Designing a minibinder against chorismate lyase

Target, chorismate lyase from Guyparkeria: MSDLGGERRFVRGCFRHASGPAGAGMLFGVPGSVRRLAGTSGSFTRALHRHTGHPVIVRPLLEGWGAPEADGWPVPRATRVWQRLVRLESGDARIEAMTEVAGVNGPIPPKLHRAITGLGGTPLMEVLARQPRCRRLSFRVSREGRLITRETVYRIHLARVRVTEWFDVDLR

Starting binder: QRSKILKAAEKYLKSILEDLDESGDERSPSLRELIKEILKMIKNAKNEDDIKEIRKLVKELLKAWRKFRAQ

A model of the two together, with the target as the first chain:
Amino acid sequence: MSDLGGERRFVRGCFRHASGPAGAGMLFGVPGSVRRLAGTSGSFTRALHRHTGHPVIVRPLLEGWGAPEADGWPVPRATRVWQRLVRLESGDARIEAMTEVAGVNGPIPPKLHRAITGLGGTPLMEVLARQPRCRRLSFRVSREGRLITRETVYRIHLARVRVTEWFDVDLR
Amino acid sequence: QRSKILKAAEKYLKSILEDLDESGDERSPSLRELIKEILKMIKNAKNEDDIKEIRKLVKELLKAWRKFRAQ
């Protein structure tokens, strides 16, 4: 079975797309500070705080089961994932972020599911940092016109978590 | 808790509608109509099935909104 090989190839492919900012042509003309935000490898909320100079407030907008947000979901055959849509607010900046969680070959581990659904205003990275053997599988930045999309996939034992952030190239 | 989440979504949708109104962008009529429809559904929501439907439509709206912003 090529699932193990496919997972390795997926991770390698995603890292090639995600090494630093997106490909040179995608972010040309984008202010350097926004490029650094887009390319951050650590906590996005901390990077957003540094970028705007204002604390980040996480405002949950929606949560529930749904179809995966985009193609390339890393859990085969996952047709439903748990989704949490939030708005990150920092000064005048408003950023939509989606967290998606699926179990590998089974349900989402209940402890993880409860931690994510109980986040409230807590940044997602605080939950992820406490997960044993949490590993970033892929990181991708892409752009369509004036909109930048960040996508990060984490492996957490028997689960996969995808975090997607969307923001304007001129985010202040 | 659920009420707070819908209220936050409602507030965000209203802010998008204001942005569209201020822009005067003629490409926005269908997006404005969808927002208004969803706001009505939020106001009239009675049960969990209504909330599930609203969630699906808000996700679809925000995809359309992101595509609009990308232009």
């Amino acid at each position: 079975m090529s699932d193990l090989g496919g997972e390795r190839r997926f991770v390698r492919g995603c890292f090639r797309h995600a090494s630093g900012p997106a490909g040179a042509g995608m972010l040309f003309g984008v202010p350097g500070s926004v490029r650094r935000l887009a390319g951050t490898s650590g906590s996005f909320t901390r990077a957003l705080h540094r970028h705007t100079g204002h604390p980040v407030i996480v405002r949950p907008l929606l949560e529930g089961w749904g179809a995966p947000e985009a193609d390339g979901w890393p859990v085969p055959r996952a047709t439903r994932v748990w989704q949490r849509l939030v708005r990150l607010e920092s000064g005048d900046a408003r950023i939509e972020a989606m967290t998606e969680v699926a179990g590998v070959n089974g349900p989402i581990p209940p402890k993880l599911h409860r931690a994510i659904t109980g986040l409230g205003g807590t940044p997602l990275m605080e939950v992820l940092a406490r997960q044993p053997r949490c590993r970033r599988l892929s990181f991708r930045v892409s752009r369509e016109g004036r909109l930048i999309t960040r996508e990060t996939v984490y492996r957490i034992h028997l689960a996969r978590v995808r975090v997607t952030e969307w923001f304007d190239v001129d985010l202040r | 808790q659920r009420s707070k989440i819908l209220k936050a979504a409602e507030k965000y949708l209203k802010s998008i509608l204001e942005d569209l109104d201020e822009s005067g962008d003629e490409r926005s009529p269908s997006l404005r109509e969808l927002i208004k429809e969803i706001l009505k559904m939020i106001k009239n929501a009675k049960n969990e099935d209504d909330i599930k439907e609203i969630r699906k439509l808000v996700k679809e709206l925000l995809k359309a909104w992101r595509k609009f912003r990308a232009q």

All structures and binding changes described here were computed predictions, not measurements.

1. The mutations p.Ala9Tyr + p.Tyr12Gln, in the binder's first helix, were strongly disfavored by the calculation. Tyr12 had lain against target Leu61, Arg87 and Glu96 and hydrogen-bonded to Glu96, whereas Gln12 reached only Leu61. Tyr9 met target Leu62, which probably could not make up for the lost ring and hydroxyl at position 12. The starting binder remained the working design.

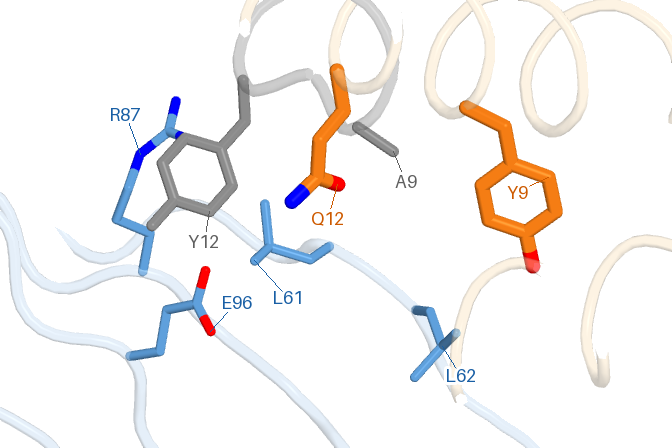
The mutations p.Ala9Tyr + p.Tyr12Gln, with old side chains in gray, new ones in orange and target Leu61, Leu62, Arg87 and Glu96 in blue. The close-ups each come from a single predicted structure, whose polar contacts are dashed; some don't hold up in repeat predictions, and the text doesn't count them.

2. In the third helix, p.Leu62Tyr + p.Arg66Met was expected to hurt binding. Tyr62 added contacts with target Met98 and Trp166 and a hydrogen bond to Glu69. Uncharged Met66, however, could not keep arginine's salt bridges to target Glu69 and Glu96, a loss that may have outweighed those gains. The pair was dropped.

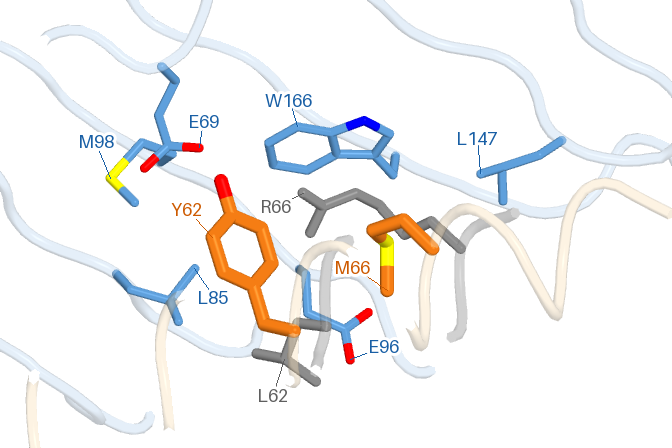
The mutations p.Leu62Tyr + p.Arg66Met beside target Glu69, Leu85, Glu96, Met98 and Trp166.

3. The combination p.Ile5Val + p.Arg69Leu + p.Gln71Tyr was disfavored and set aside. Ile5 had rested on target Leu61 and Glu63, but the shorter valine only grazed Leu61. Leu69 gave up a salt bridge to target Asp168, while the terminal Tyr71 found target Glu144. The whole binder also shifted, making individual effects hard to separate.

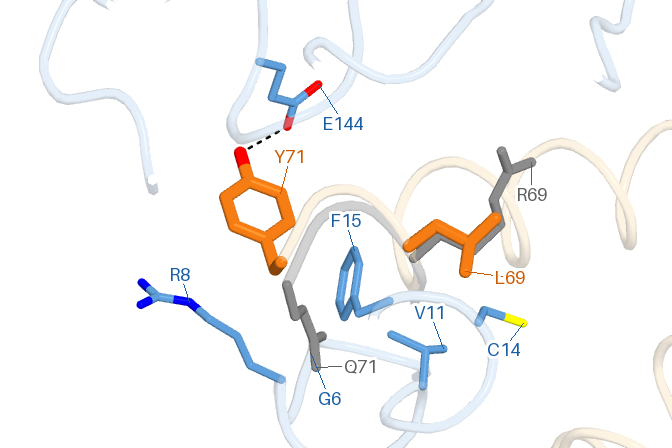
The mutations p.Arg69Leu + p.Gln71Tyr, with the old binder overlaid on the new pose, near target Arg8, Val11, Phe15 and Glu144.

4. The single mutation p.Ala8Asn, in the first helix, was expected to help. Alanine had only brushed target Pro60 and Leu61, whereas asparagine hydrogen-bonded to the Pro60 backbone, and binder Ile5 also settled against that proline. The short amide seemed well suited to an available backbone carbonyl on this target strand. Asn8 entered the working design.

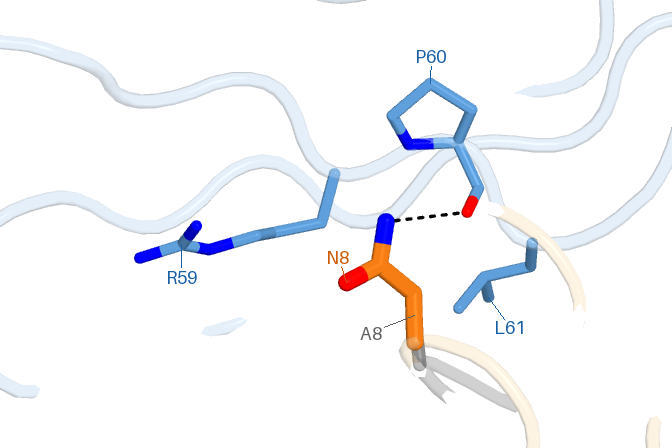
The mutation p.Ala8Asn beside target Arg59, Pro60 and Leu61.

5. With p.Asn8Met + p.Ala70His, predicted binding fell sharply. Methionine could not maintain the hydrogen bond to target Pro60. In the third helix, His70 bonded to target Asp168 but lost alanine's backbone bond to Arg146, and binder Arg66 lost its salt bridge to target Glu69. Either mutation could have contributed, and neither was kept.

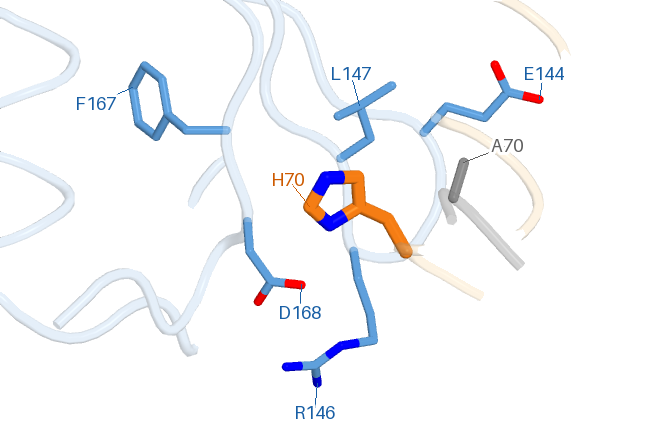
The mutation p.Ala70His among target Glu144, Arg146, Leu147 and Asp168.

6. The pair p.Leu62Ile + p.Gln71Arg was disfavored by the calculation. Ile62 sat more firmly on target Leu85 than leucine had, while Arg71, like glutamine, hardly reached target Arg146. Binder Arg66 lost its salt bridge to target Glu96, but these small changes offered no firm explanation. The working design stood.

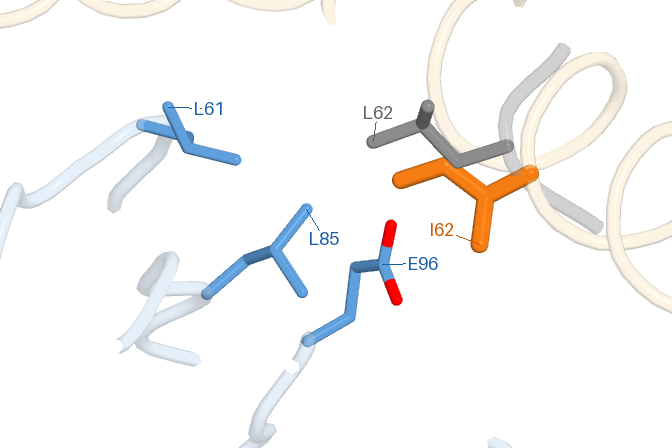
The mutation p.Leu62Ile near target Leu61, Leu85 and Glu96.

7. In the second helix, p.Glu37Lys left predicted binding essentially unchanged. Neither side chain made lasting contact with the target, which probably explained why reversing the charge mattered so little. Glu37 was retained.

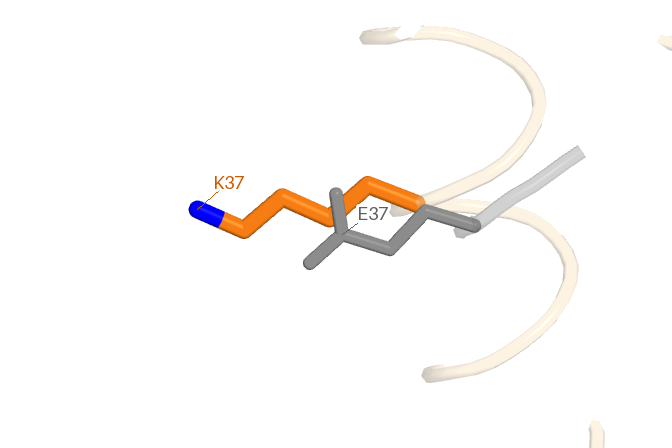
The mutation p.Glu37Lys, with no target residue close enough to be drawn.

8. The third-helix mutations p.Arg55Gln + p.Leu62Phe were favored. Where leucine had made only glancing contacts, Phe62 lay against target Leu85, Glu96 and Trp166, plausibly filling a largely nonpolar patch better. Gln55 preserved arginine's contact with target Leu62 and its hydrogen bond to the Glu63 backbone. Salt bridges from binder Arg66 to target Glu96 and binder Arg69 to target Asp168 disappeared, so neither seemed essential. Both mutations joined the working design.

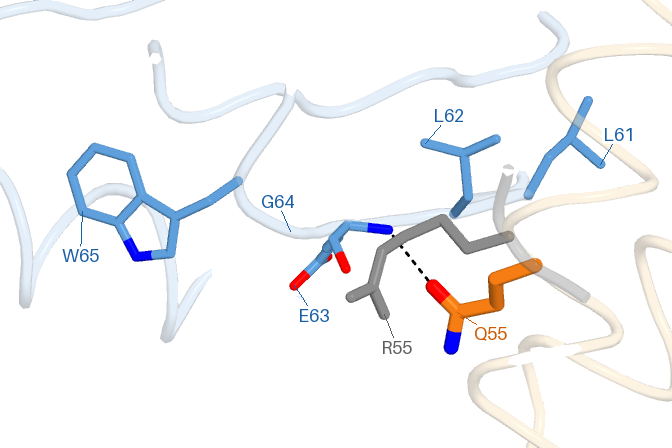
The mutation p.Arg55Gln alongside target Leu61 through Trp65.

9. In the first helix, p.Ile5His + p.Asn8Tyr was expected to hurt considerably and was discarded. His5 kept isoleucine's contacts and added a hydrogen bond to target Glu63. Tyr8 still touched target Arg59 but lacked the bond to Pro60, and binder Phe62 withdrew from target Glu96 and Trp166. As in round 5, a large setback accompanied the removal of Asn8, suggesting that its bond helped to position the binder.

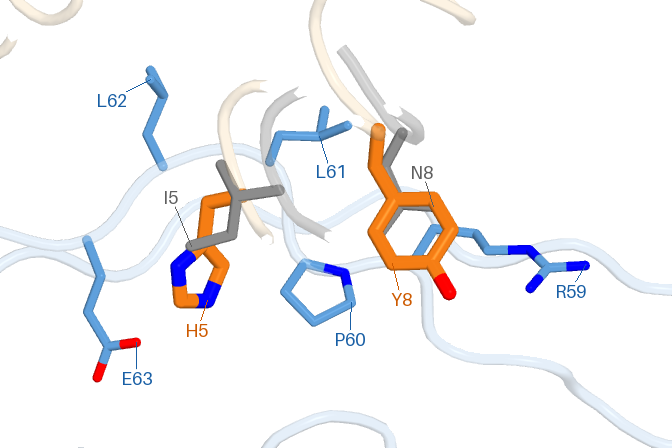
The mutations p.Ile5His + p.Asn8Tyr along target Arg59 through Glu63.

10. Tried alone, p.Ala70His was disfavored. Alanine had rested on target Glu144; histidine added a hydrogen bond to it and a contact with Leu147. Far along the interface, however, binder Ile5 left target Pro60. The larger side chain may have disturbed the binder's seating despite its local gains, and Ala70 stayed.

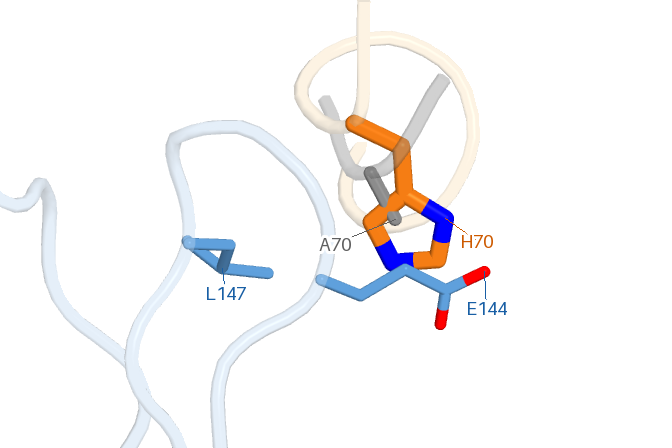
The mutation p.Ala70His beside target Glu144 and Leu147.

11. The first-helix mutation p.Ala9Leu was neutral in the calculation. Leucine leaned on target Leu61, which alanine had scarcely reached, and binder Arg69 regained its salt bridge to target Asp168. The added contacts brought no clear predicted benefit, and the mutation was not adopted.

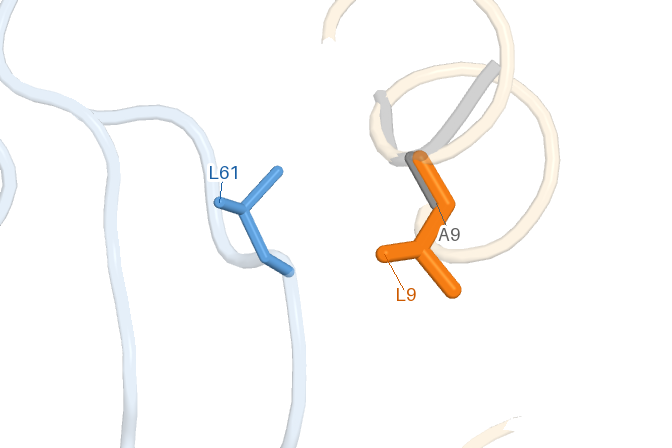
The mutation p.Ala9Leu next to target Leu61.

12. In the third helix, p.Lys63Leu + p.Arg69Lys was strongly disfavored. Locally, little changed: position 63 still skimmed target Glu69, and Lys69 kept arginine's salt bridge to target Glu96. Elsewhere, binder Ile5 lost target Pro60 and binder Gln55 lost its bond to the target Glu63 backbone. The contacts did not readily explain so large an effect. Neither mutation was kept.

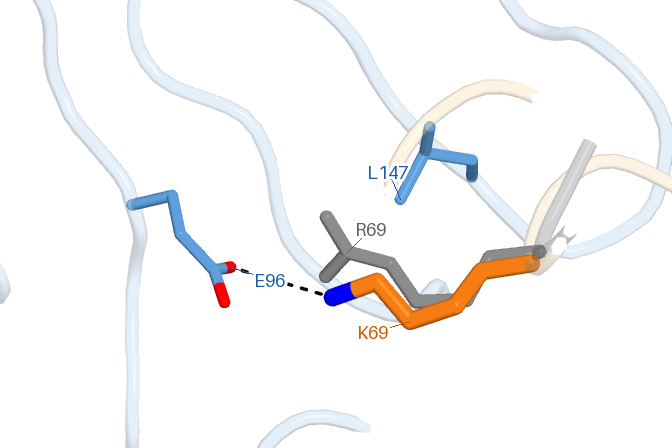
The mutation p.Arg69Lys near target Glu96 and Leu147.

13. Together, p.Ala9Ile + p.Glu60Lys + p.Arg66Lys were expected to help. Ile9 made fuller contact with target Leu61 than alanine had, and Lys66 preserved the salt bridge to target Glu69 and the contacts with Leu147 and Trp166. Position 60 stayed off the interface. Binder Lys11 gained a salt bridge to target Glu89, binder Arg69 formed a backbone bond with target Arg146, and binder Gln55 moved its bond to the target Leu61 backbone. Since leucine at position 9 had been neutral, covering Leu61 was not an obvious explanation by itself. All three mutations entered the working design.

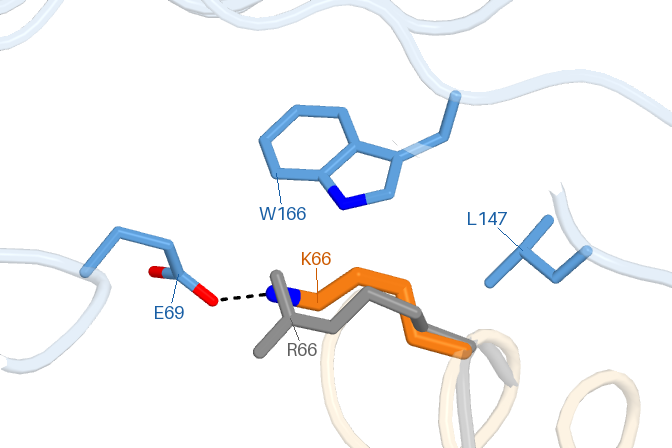
The mutation p.Arg66Lys among target Glu69, Leu147 and Trp166.

14. The pair p.Asp19Ile + p.Lys63Gln made no appreciable difference to predicted binding. Position 19, in the first helix, had no stable target partner in either form. Gln63 hydrogen-bonded to target Glu69, on which lysine had simply rested, apparently an even exchange. The working design was unchanged.

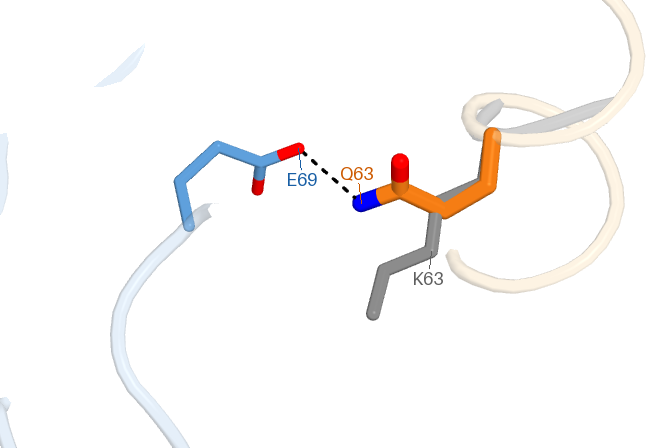
The mutation p.Lys63Gln beside target Glu69.

15. The set p.Ile5Thr + p.Lys11Ala + p.Lys63Gln was expected neither to help nor to hurt, and was not carried forward. Thr5 lost the contact with target Pro60, and Gln63 again bonded to target Glu69. Ala11 removed both a salt bridge to target Glu89 and a positive charge close to target Arg59, so lost attraction and relieved repulsion may have cancelled.

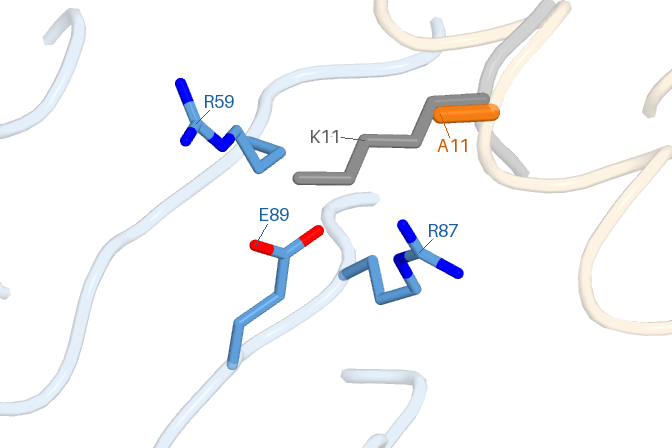
The mutation p.Lys11Ala near target Arg59, Arg87 and Glu89.

The best design came from round 13 and was strongly favored over the starting binder, with a confidently predicted interface. It carried p.Ala8Asn + p.Ala9Ile + p.Arg55Gln + p.Glu60Lys + p.Leu62Phe + p.Arg66Lys.

Final binder: QRSKILKNIEKYLKSILEDLDESGDERSPSLRELIKEILKMIKNAKNEDDIKEIQKLVKKLFKAWKKFRAQ

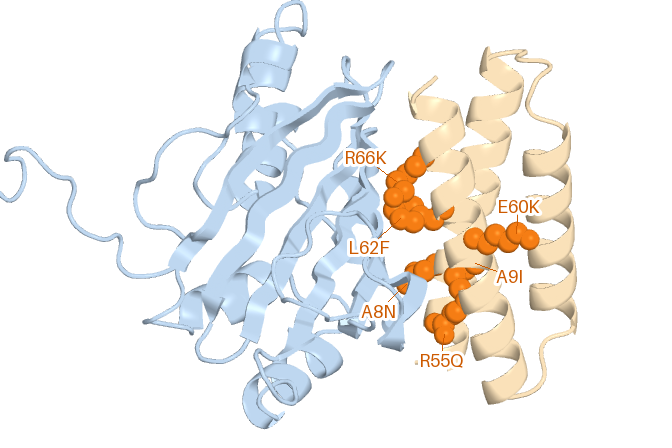
The final complex, with the target in pale blue, the binder in pale orange and the side chains that differ from the start as orange spheres.

The predictions favored a binder that laid its first and third helices across the target's strands and neighboring loops. On the first helix, the clearest preference was for asparagine at position 8, bonded to the target Pro60 backbone. The favored designs also kept Tyr12, with its ring on target Leu61 and Arg87 and a hydrogen bond to Glu96. On the third helix, the best design combined a hydrogen-bond donor at 55, phenylalanine at 62 against target Leu85 and Trp166, a positive charge at 66 for target Glu69, arginine at 69 for target Glu96, and a small alanine at 70. Positions 11, 19 and 37 appeared tolerant of the changes tried.

The predictions argued against histidine at binder position 70. They also disfavored combinations that put a bulky residue at 8, removed Tyr12, neutralized position 66 or replaced Arg69, although those mutations were never examined alone. Extra contacts were not enough in themselves, particularly when they came at the expense of the hydrogen bonds to the target strand around Pro60.